Student: The target is the ferric uptake regulation protein from Burkholderiaceae.

Target sequence: MPIDVAEELRRVGLRATVPRMKVLSFFLDEQQRHFTAEDVCRQVADEKLNISFGSIYRVLQQFVDAKILRSGTLHSTKIVYELNNGQDHDHAICMSCGKIEEFYDPVFDARQKEIGESVGFLVVGRQLVLQGYCVKCRATAPRPTGDAEG

Starting minibinder: MLTLEESLDFMDRYLRRFKRENPGEEGEREYRRILRKMFQLAHISGQYGREFSEEEILAYVAQ

Folding the sequences together gives this model.
Amino acid sequence: MPIDVAEELRRVGLRATVPRMKVLSFFLDEQQRHFTAEDVCRQVADEKLNISFGSIYRVLQQFVDAKILRSGTLHSTKIVYELNNGQDHDHAICMSCGKIEEFYDPVFDARQKEIGESVGFLVVGRQLVLQGYCVKCRATAPRPTGDAEG
Amino acid sequence: MLTLEESLDFMDRYLRRFKRENPGEEGEREYRRILRKMFQLAHISGQYGREFSEEEILAYVAQ
Repeated sequence: MPIDVAEELRRVGLRATVPRMKVLSFFLDEQQRHFTAEDVCRQVADEKLNISFGSIYRVLQQFVDAKILRSGTLHSTKIVYELNNGQDHDHAICMSCGKIEEFYDPVFDARQKEIGESVGFLVVGRQLVLQGYCVKCRATAPRPTGDAEG
Repeated sequence: MLTLEESLDFMDRYLRRFKRENPGEEGEREYRRILRKMFQLAHISGQYGREFSEEEILAYVAQ
């Protein structure tokens, strides 16, 4: 049985409009965990829904604000959205094929708290992205450019 | 310079007209490419407060 999308929206105080229900259903389907806005727009178009670009942007932002989704910039300006399941994690992205891996290591939580204290910040979050090459792509990946003088 | 809401309204009008005027598979591919670029600008505007003119939006889309 599909999850009751309208009930999920009402739980966070959002009215169950057609754009909201449809976009949220894409994330609740569990066949894809990470969506770019382009992925969402593509799926709207594939299903022949009449939802404007601006409506899609506003809905995604509303879901981030309501903490149904969270977002991050993984590579260059590529924004990625995912369900906010309350579980903290960070991301690694393959610079060649775009594969995304999730990971969690509490050492980073502890370390960011220490750094925050040393600079006088109350730290309320981080965006940590490892950029590199996945197992398939690393065999042919270019070497990091840090050793070359330009 | 356009606010975020003005940019979204402009982008909606442009995309709607483009889709109407460019049917078929080639038009659909170009529509999706334009969509991706416009979302990048909307995100920059919404997250960082940077505003873009219509001319800047169109120049970025044309790249």

The structures and the effects of edits all come from computer predictions, and none is measured.

What happens in the first trial, which changes the binder's M to F at position 11, D to N at position 12 and F to M at position 39?

Tutor: It gives a large predicted loss. Originally, binder M11 rests against target F53, while D12 hydrogen bonds to target S52 and the backbone of F53 and G54. Binder F39 lies against target A37, F53, Y57 and L60. After the edits, the binder cannot be placed reliably. All three disturb the surroundings of F53, but none can be blamed individually.

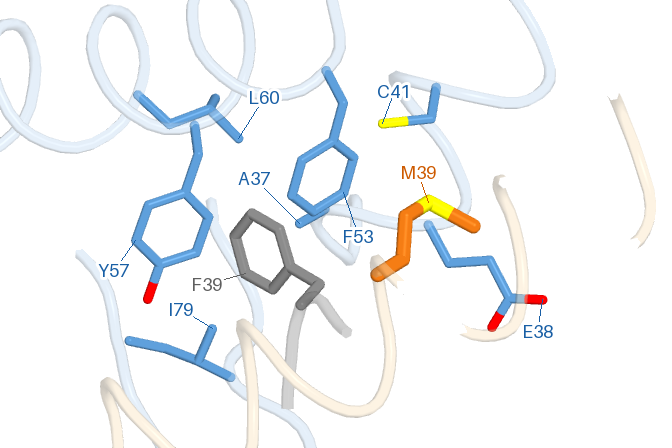
F to M at binder position 39 is shown near target A37, F53, Y57 and L60, with the old side chain gray, the new one orange and target residues blue. The close-ups each come from a single predicted structure, whose polar contacts are dashed; the text follows the consensus of the predictions, so the two can differ.

Student: What about L to W at position 8, in the first helix?

Tutor: That is predicted to be very damaging. The leucine nestles against target F53, G54, Y57 and R58, whereas the tryptophan version has no dependable placement. Glycine has no side chain, so the helix can approach closely here, and a bulky double ring probably does not fit.

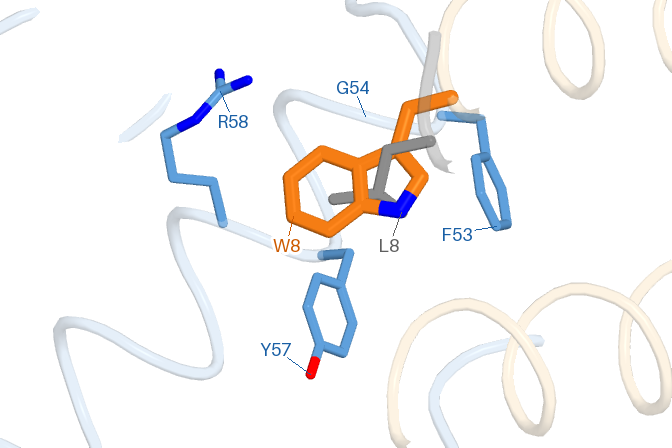
L to W at binder position 8 is shown with target F53, G54, Y57 and R58.

Student: And L to A at position 8, with R to K at position 32 and F to L at position 39?

Tutor: The predicted loss is large, and the binder's placement is again uncertain. Binder R32 only grazes target E38 and R42, and lysine keeps its charge. Shrinking both L8 and F39 removes hydrophobic surface beside target F53 and Y57, which seems the likelier cause, though the trial does not separate the edits.

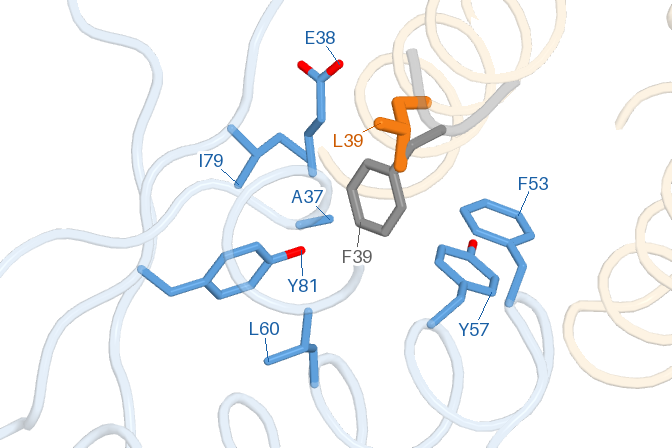
F to L at binder position 39 is shown with target A37, F53, Y57, L60 and their neighbors.

Student: How does E to L at position 5 fare?

Tutor: It is predicted to be damaging. Binder E5 forms a salt bridge with target R58, which leucine merely brushes, and the bridge from binder D9 to R58 disappears too. Binder R32 gains a bridge to target E38 and D12 moves against target F53, but these apparently cannot make up for leaving R58 without its acidic partners.

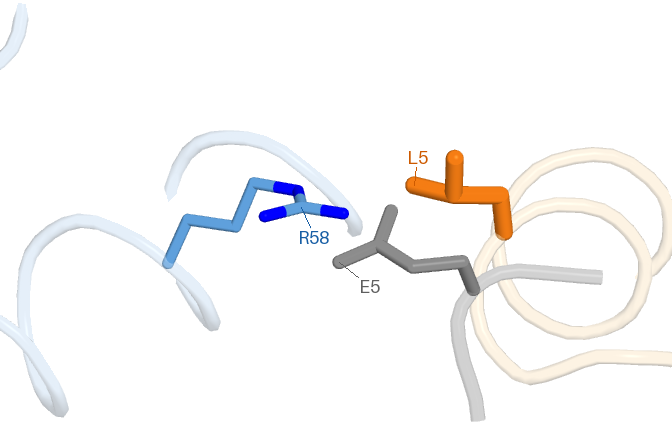
E to L at binder position 5 is shown with target R58.

Student: What does R to D at position 32, in the second helix, do?

Tutor: It is predicted to be tolerated. The arginine hardly reaches target E38 and R42, while aspartate forms a salt bridge with R42. Meanwhile, binder R36 loses its bridge to target E38, so the changes may cancel. The starting sequence remains the best design so far.

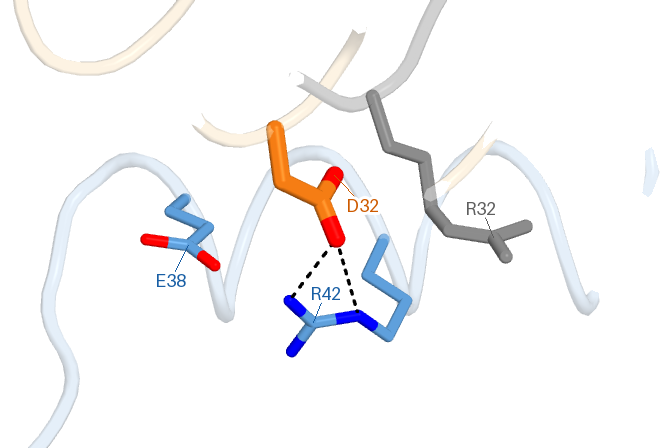
R to D at binder position 32 is shown with target E38 and R42.

Student: Suppose we change L to V at position 8.

Tutor: A large loss is predicted. Valine still touches target F53, G54 and Y57, but no longer lies against R58. It is shorter than leucine and less comfortable in a helix. Taken with the tryptophan result, this suggests a site that needs a closely matched size and shape.

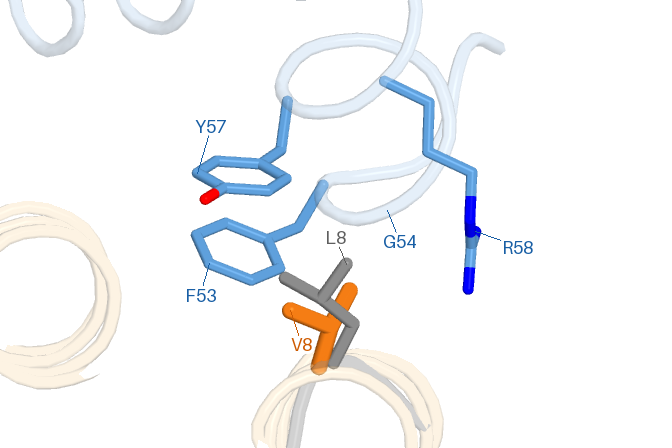
L to V at binder position 8 is shown with target F53, G54, Y57 and R58.

Student: And L to M at position 4?

Tutor: This brings a predicted loss. Both side chains sit against target Y57, so the contacts do not explain it.

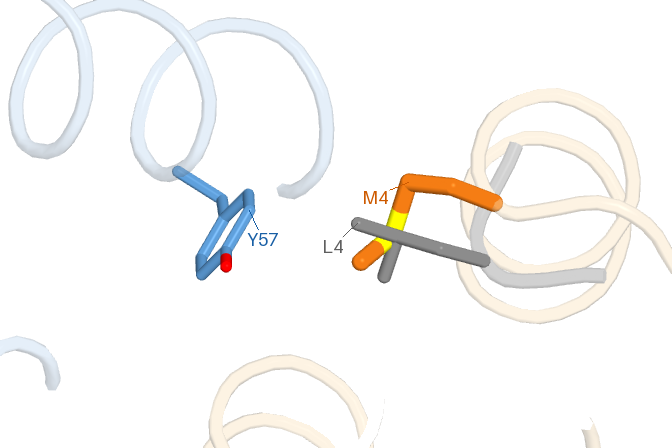
L to M at binder position 4 is shown with target Y57.

Student: The next trial combines E to D at position 28, Q to G at position 40 and Q to E at position 47. What follows?

Tutor: The set is predicted to be neutral and is not carried forward. Binder position 28 has no lasting contact with the target in either form. Q40 skims target T77, its glycine replacement skims I79, and position 47 stays at the fringe of target Q61. These peripheral positions seem to have little to lose.

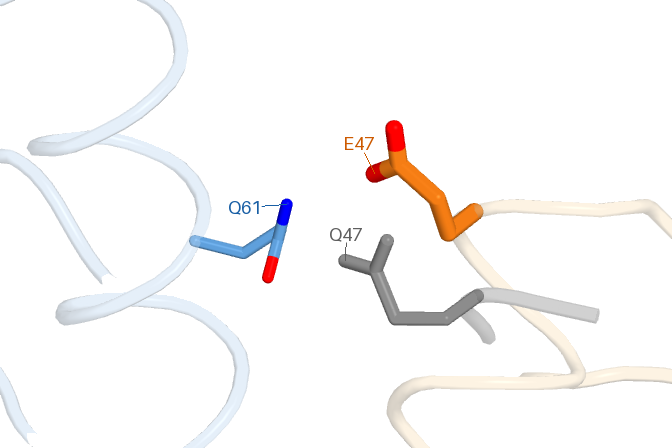
Q to E at binder position 47 is shown with target Q61.

Student: What about M to F at position 38?

Tutor: That is predicted to be advantageous, and it becomes the best design so far. Both residues contact target F53 from the second helix. A rigid aromatic ring may fit against the target's ring better than flexible methionine does, though the contact partner is unchanged and the reason is uncertain.

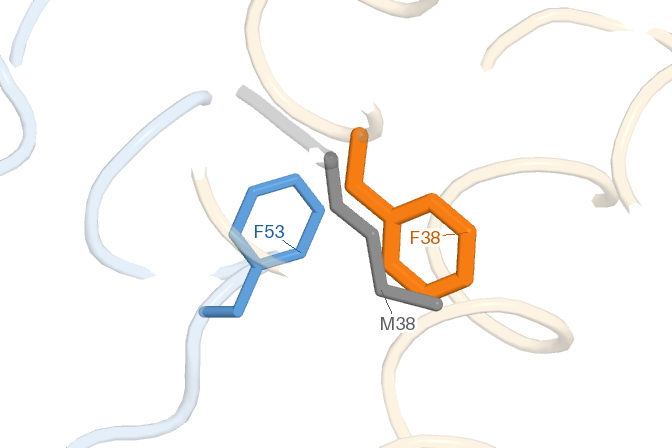
M to F at binder position 38 is shown with target F53.

Student: With F38 in place, what comes of L to Q at position 4, L to R at position 35 and Q to E at position 40?

Tutor: Together they are predicted to be tolerated, with no gain to keep. Binder Q4 swaps a hydrophobic contact with target Y57 for a hydrogen bond. R35 keeps leucine's contacts with target C41 and F53, plausibly through its long carbon stem, and adds a salt bridge to target E38. However, binder R36 loses its own bridge to E38, and position 40 gives up the hydrogen bond to target T77 that it makes in the best design so far.

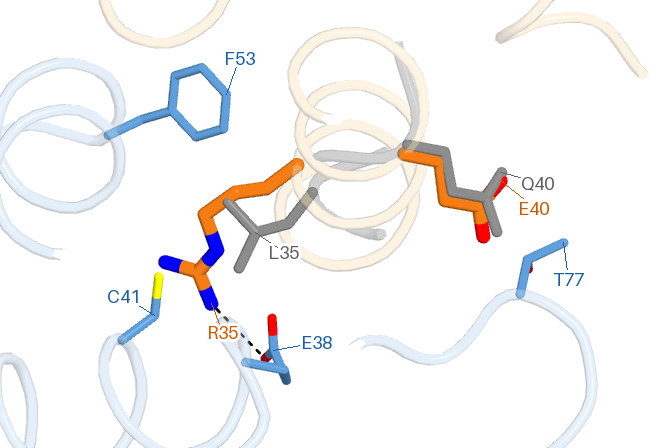
L to R at binder position 35 and Q to E at position 40 are shown with target E38, C41, F53 and T77.

Student: Does reversing a charge, E to R at position 25, matter?

Tutor: The prediction is essentially unchanged. Neither residue makes steady contact with the target. The bridge from binder R36 to target E38 drops out once more, suggesting that it is dispensable.

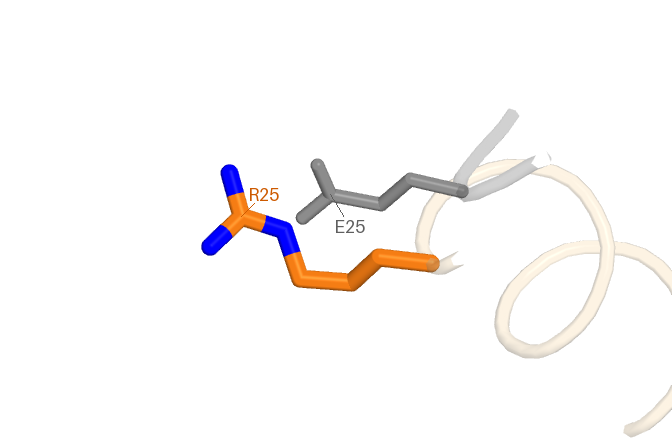
E to R at binder position 25 is shown, with no target residue close enough to draw.

Student: And E to I at position 5?

Tutor: The result is a large predicted loss. Isoleucine has no stable contact with the target, and target R58 loses its salt bridges to both binder E5 and D9. Binder F39 also shifts from target C41 toward Y81. As with leucine, a hydrophobic side chain seems a poor substitute for an acid facing R58.

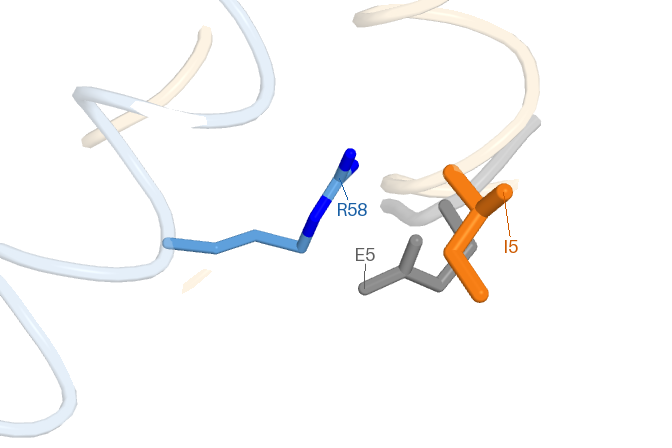
E to I at binder position 5 is shown with target R58.

Student: What happens with F to I at position 39, A to L at position 42 and H to E at position 43?

Tutor: There is a predicted gain, making this the best design so far. Binder I39 keeps target A37 and F53 and picks up E38, but leaves C41 and Y57. At binder position 42, alanine touches target Y57 and hydrogen bonds to it through the backbone; leucine lacks that bond but reaches both Y57 and F53. Binder H43 rests against target I79, whereas E43 also contacts K78 and hydrogen bonds to the I79 backbone.

Elsewhere, binder L8 loses touch with target F53, and Q40 loses its bond to T77. The larger L42 may fill space vacated at position 39 while E43 secures the target's loop, but the credit belongs to the set.

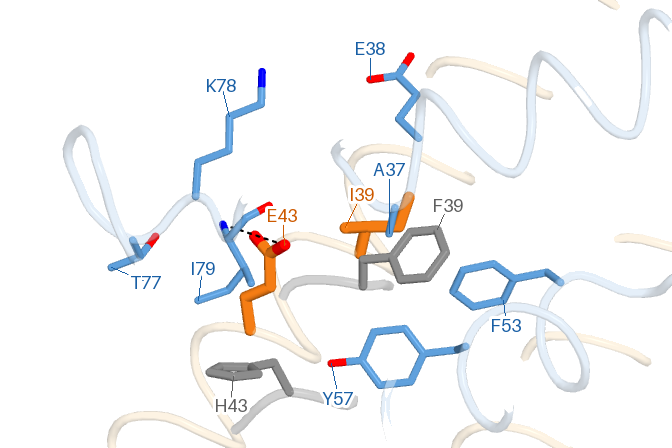
F to I at binder position 39 and H to E at position 43 are shown with target A37, F53, Y57, K78, I79 and their neighbors.

Student: From that design, how does L to I at position 4 do?

Tutor: It is predicted to be neutral. Isoleucine makes only glancing contact with target Y57, and binder R32 no longer sits near the like-charged target R42. Since methionine keeps the Y57 contact yet fares worse in the starting design, that contact alone does not account for the outcomes here.

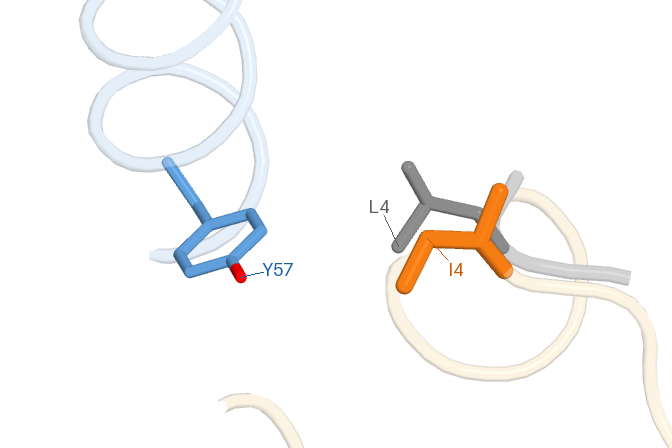
L to I at binder position 4 is shown with target Y57.

Student: And L to M at position 42?

Tutor: The edit is predicted to be tolerated, and leucine stays. Methionine covers the same target rings, F53 and Y57, and restores the backbone hydrogen bond to Y57, while binder L8 regains F53. Either hydrophobic side chain seems to serve, and the extra contacts bring no clear benefit.

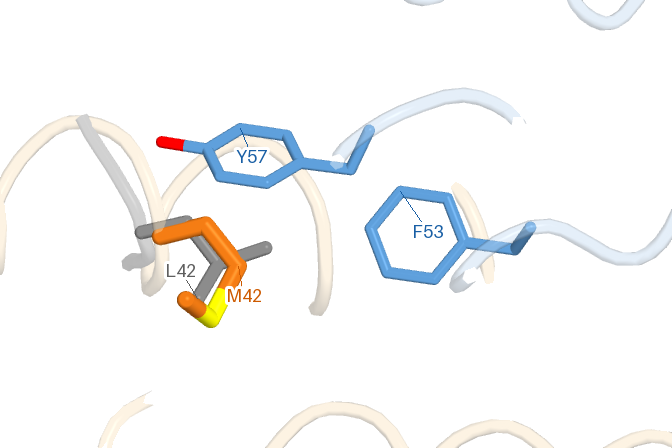
L to M at binder position 42 is shown with target F53 and Y57.

Student: What about F to L at position 38?

Tutor: Little change is predicted, although leucine scarcely reaches target F53, which the phenylalanine lies against. So an aromatic ring is not required here in this design, perhaps because binder L42 now also covers F53. F38 is retained.

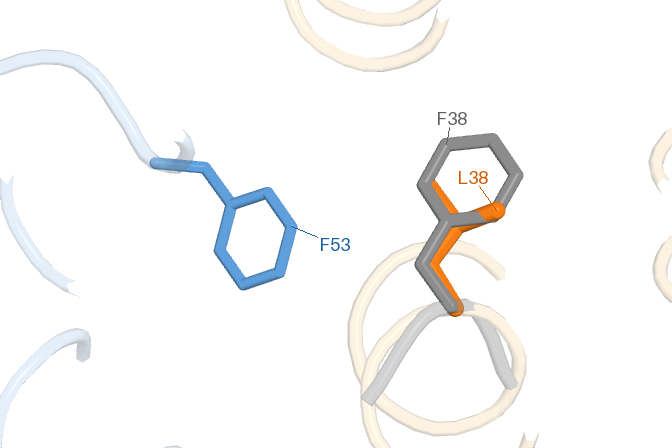
F to L at binder position 38 is shown with target F53.

Student: How does R to D at position 32 fare in this design?

Tutor: It is again predicted to be neutral. Binder R32 sits near the positive target R42, and aspartate removes that pairing without forming a steady contact of its own. Any repulsion is probably weak, as is common between exposed, mobile side chains.

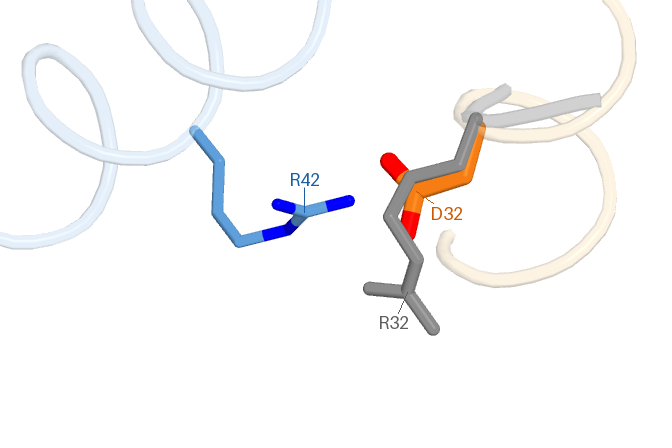
R to D at binder position 32 is shown with target R42.

Student: Which design is best overall, and what does this target want?

Tutor: The best carries M to F at position 38, F to I at position 39, A to L at position 42 and H to E at position 43. It shows a large predicted gain over the start, and its interface is modelled with confidence.

Final sequence: MLTLEESLDFMDRYLRRFKRENPGEEGEREYRRILRKFIQLLEISGQYGREFSEEEILAYVAQ

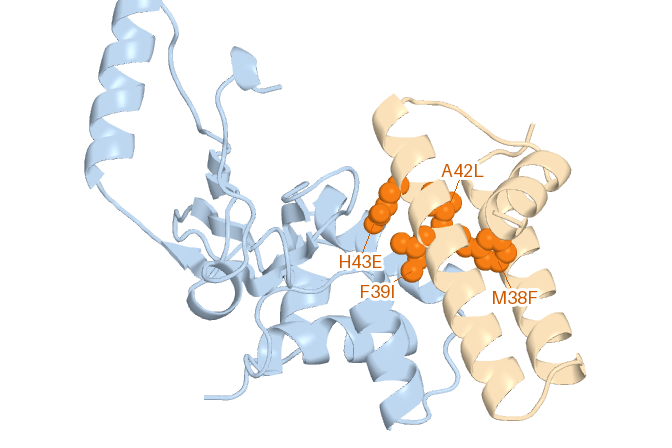
The final complex is shown with the target pale blue, the binder pale orange and the side chains that differ from the start as orange spheres.

The predictions favor hydrophobic side chains around target F53 and Y57, supplied by binder L4, M11, L15, L35, F38, I39 and L42. They favor leucine at binder position 8, against target G54, Y57 and R58, and an acid at position 5, joining D9 in pairing with R58. Binder D12 hydrogen bonds to target S52 and the adjacent backbone, and E43 to the backbone of I79, though neither is tested alone.

Binder positions 25 and 32 accept either charge, and position 42 also takes methionine. The edits the predictions argue against most clearly are tryptophan or valine at position 8, leucine or isoleucine at position 5, and methionine at position 4.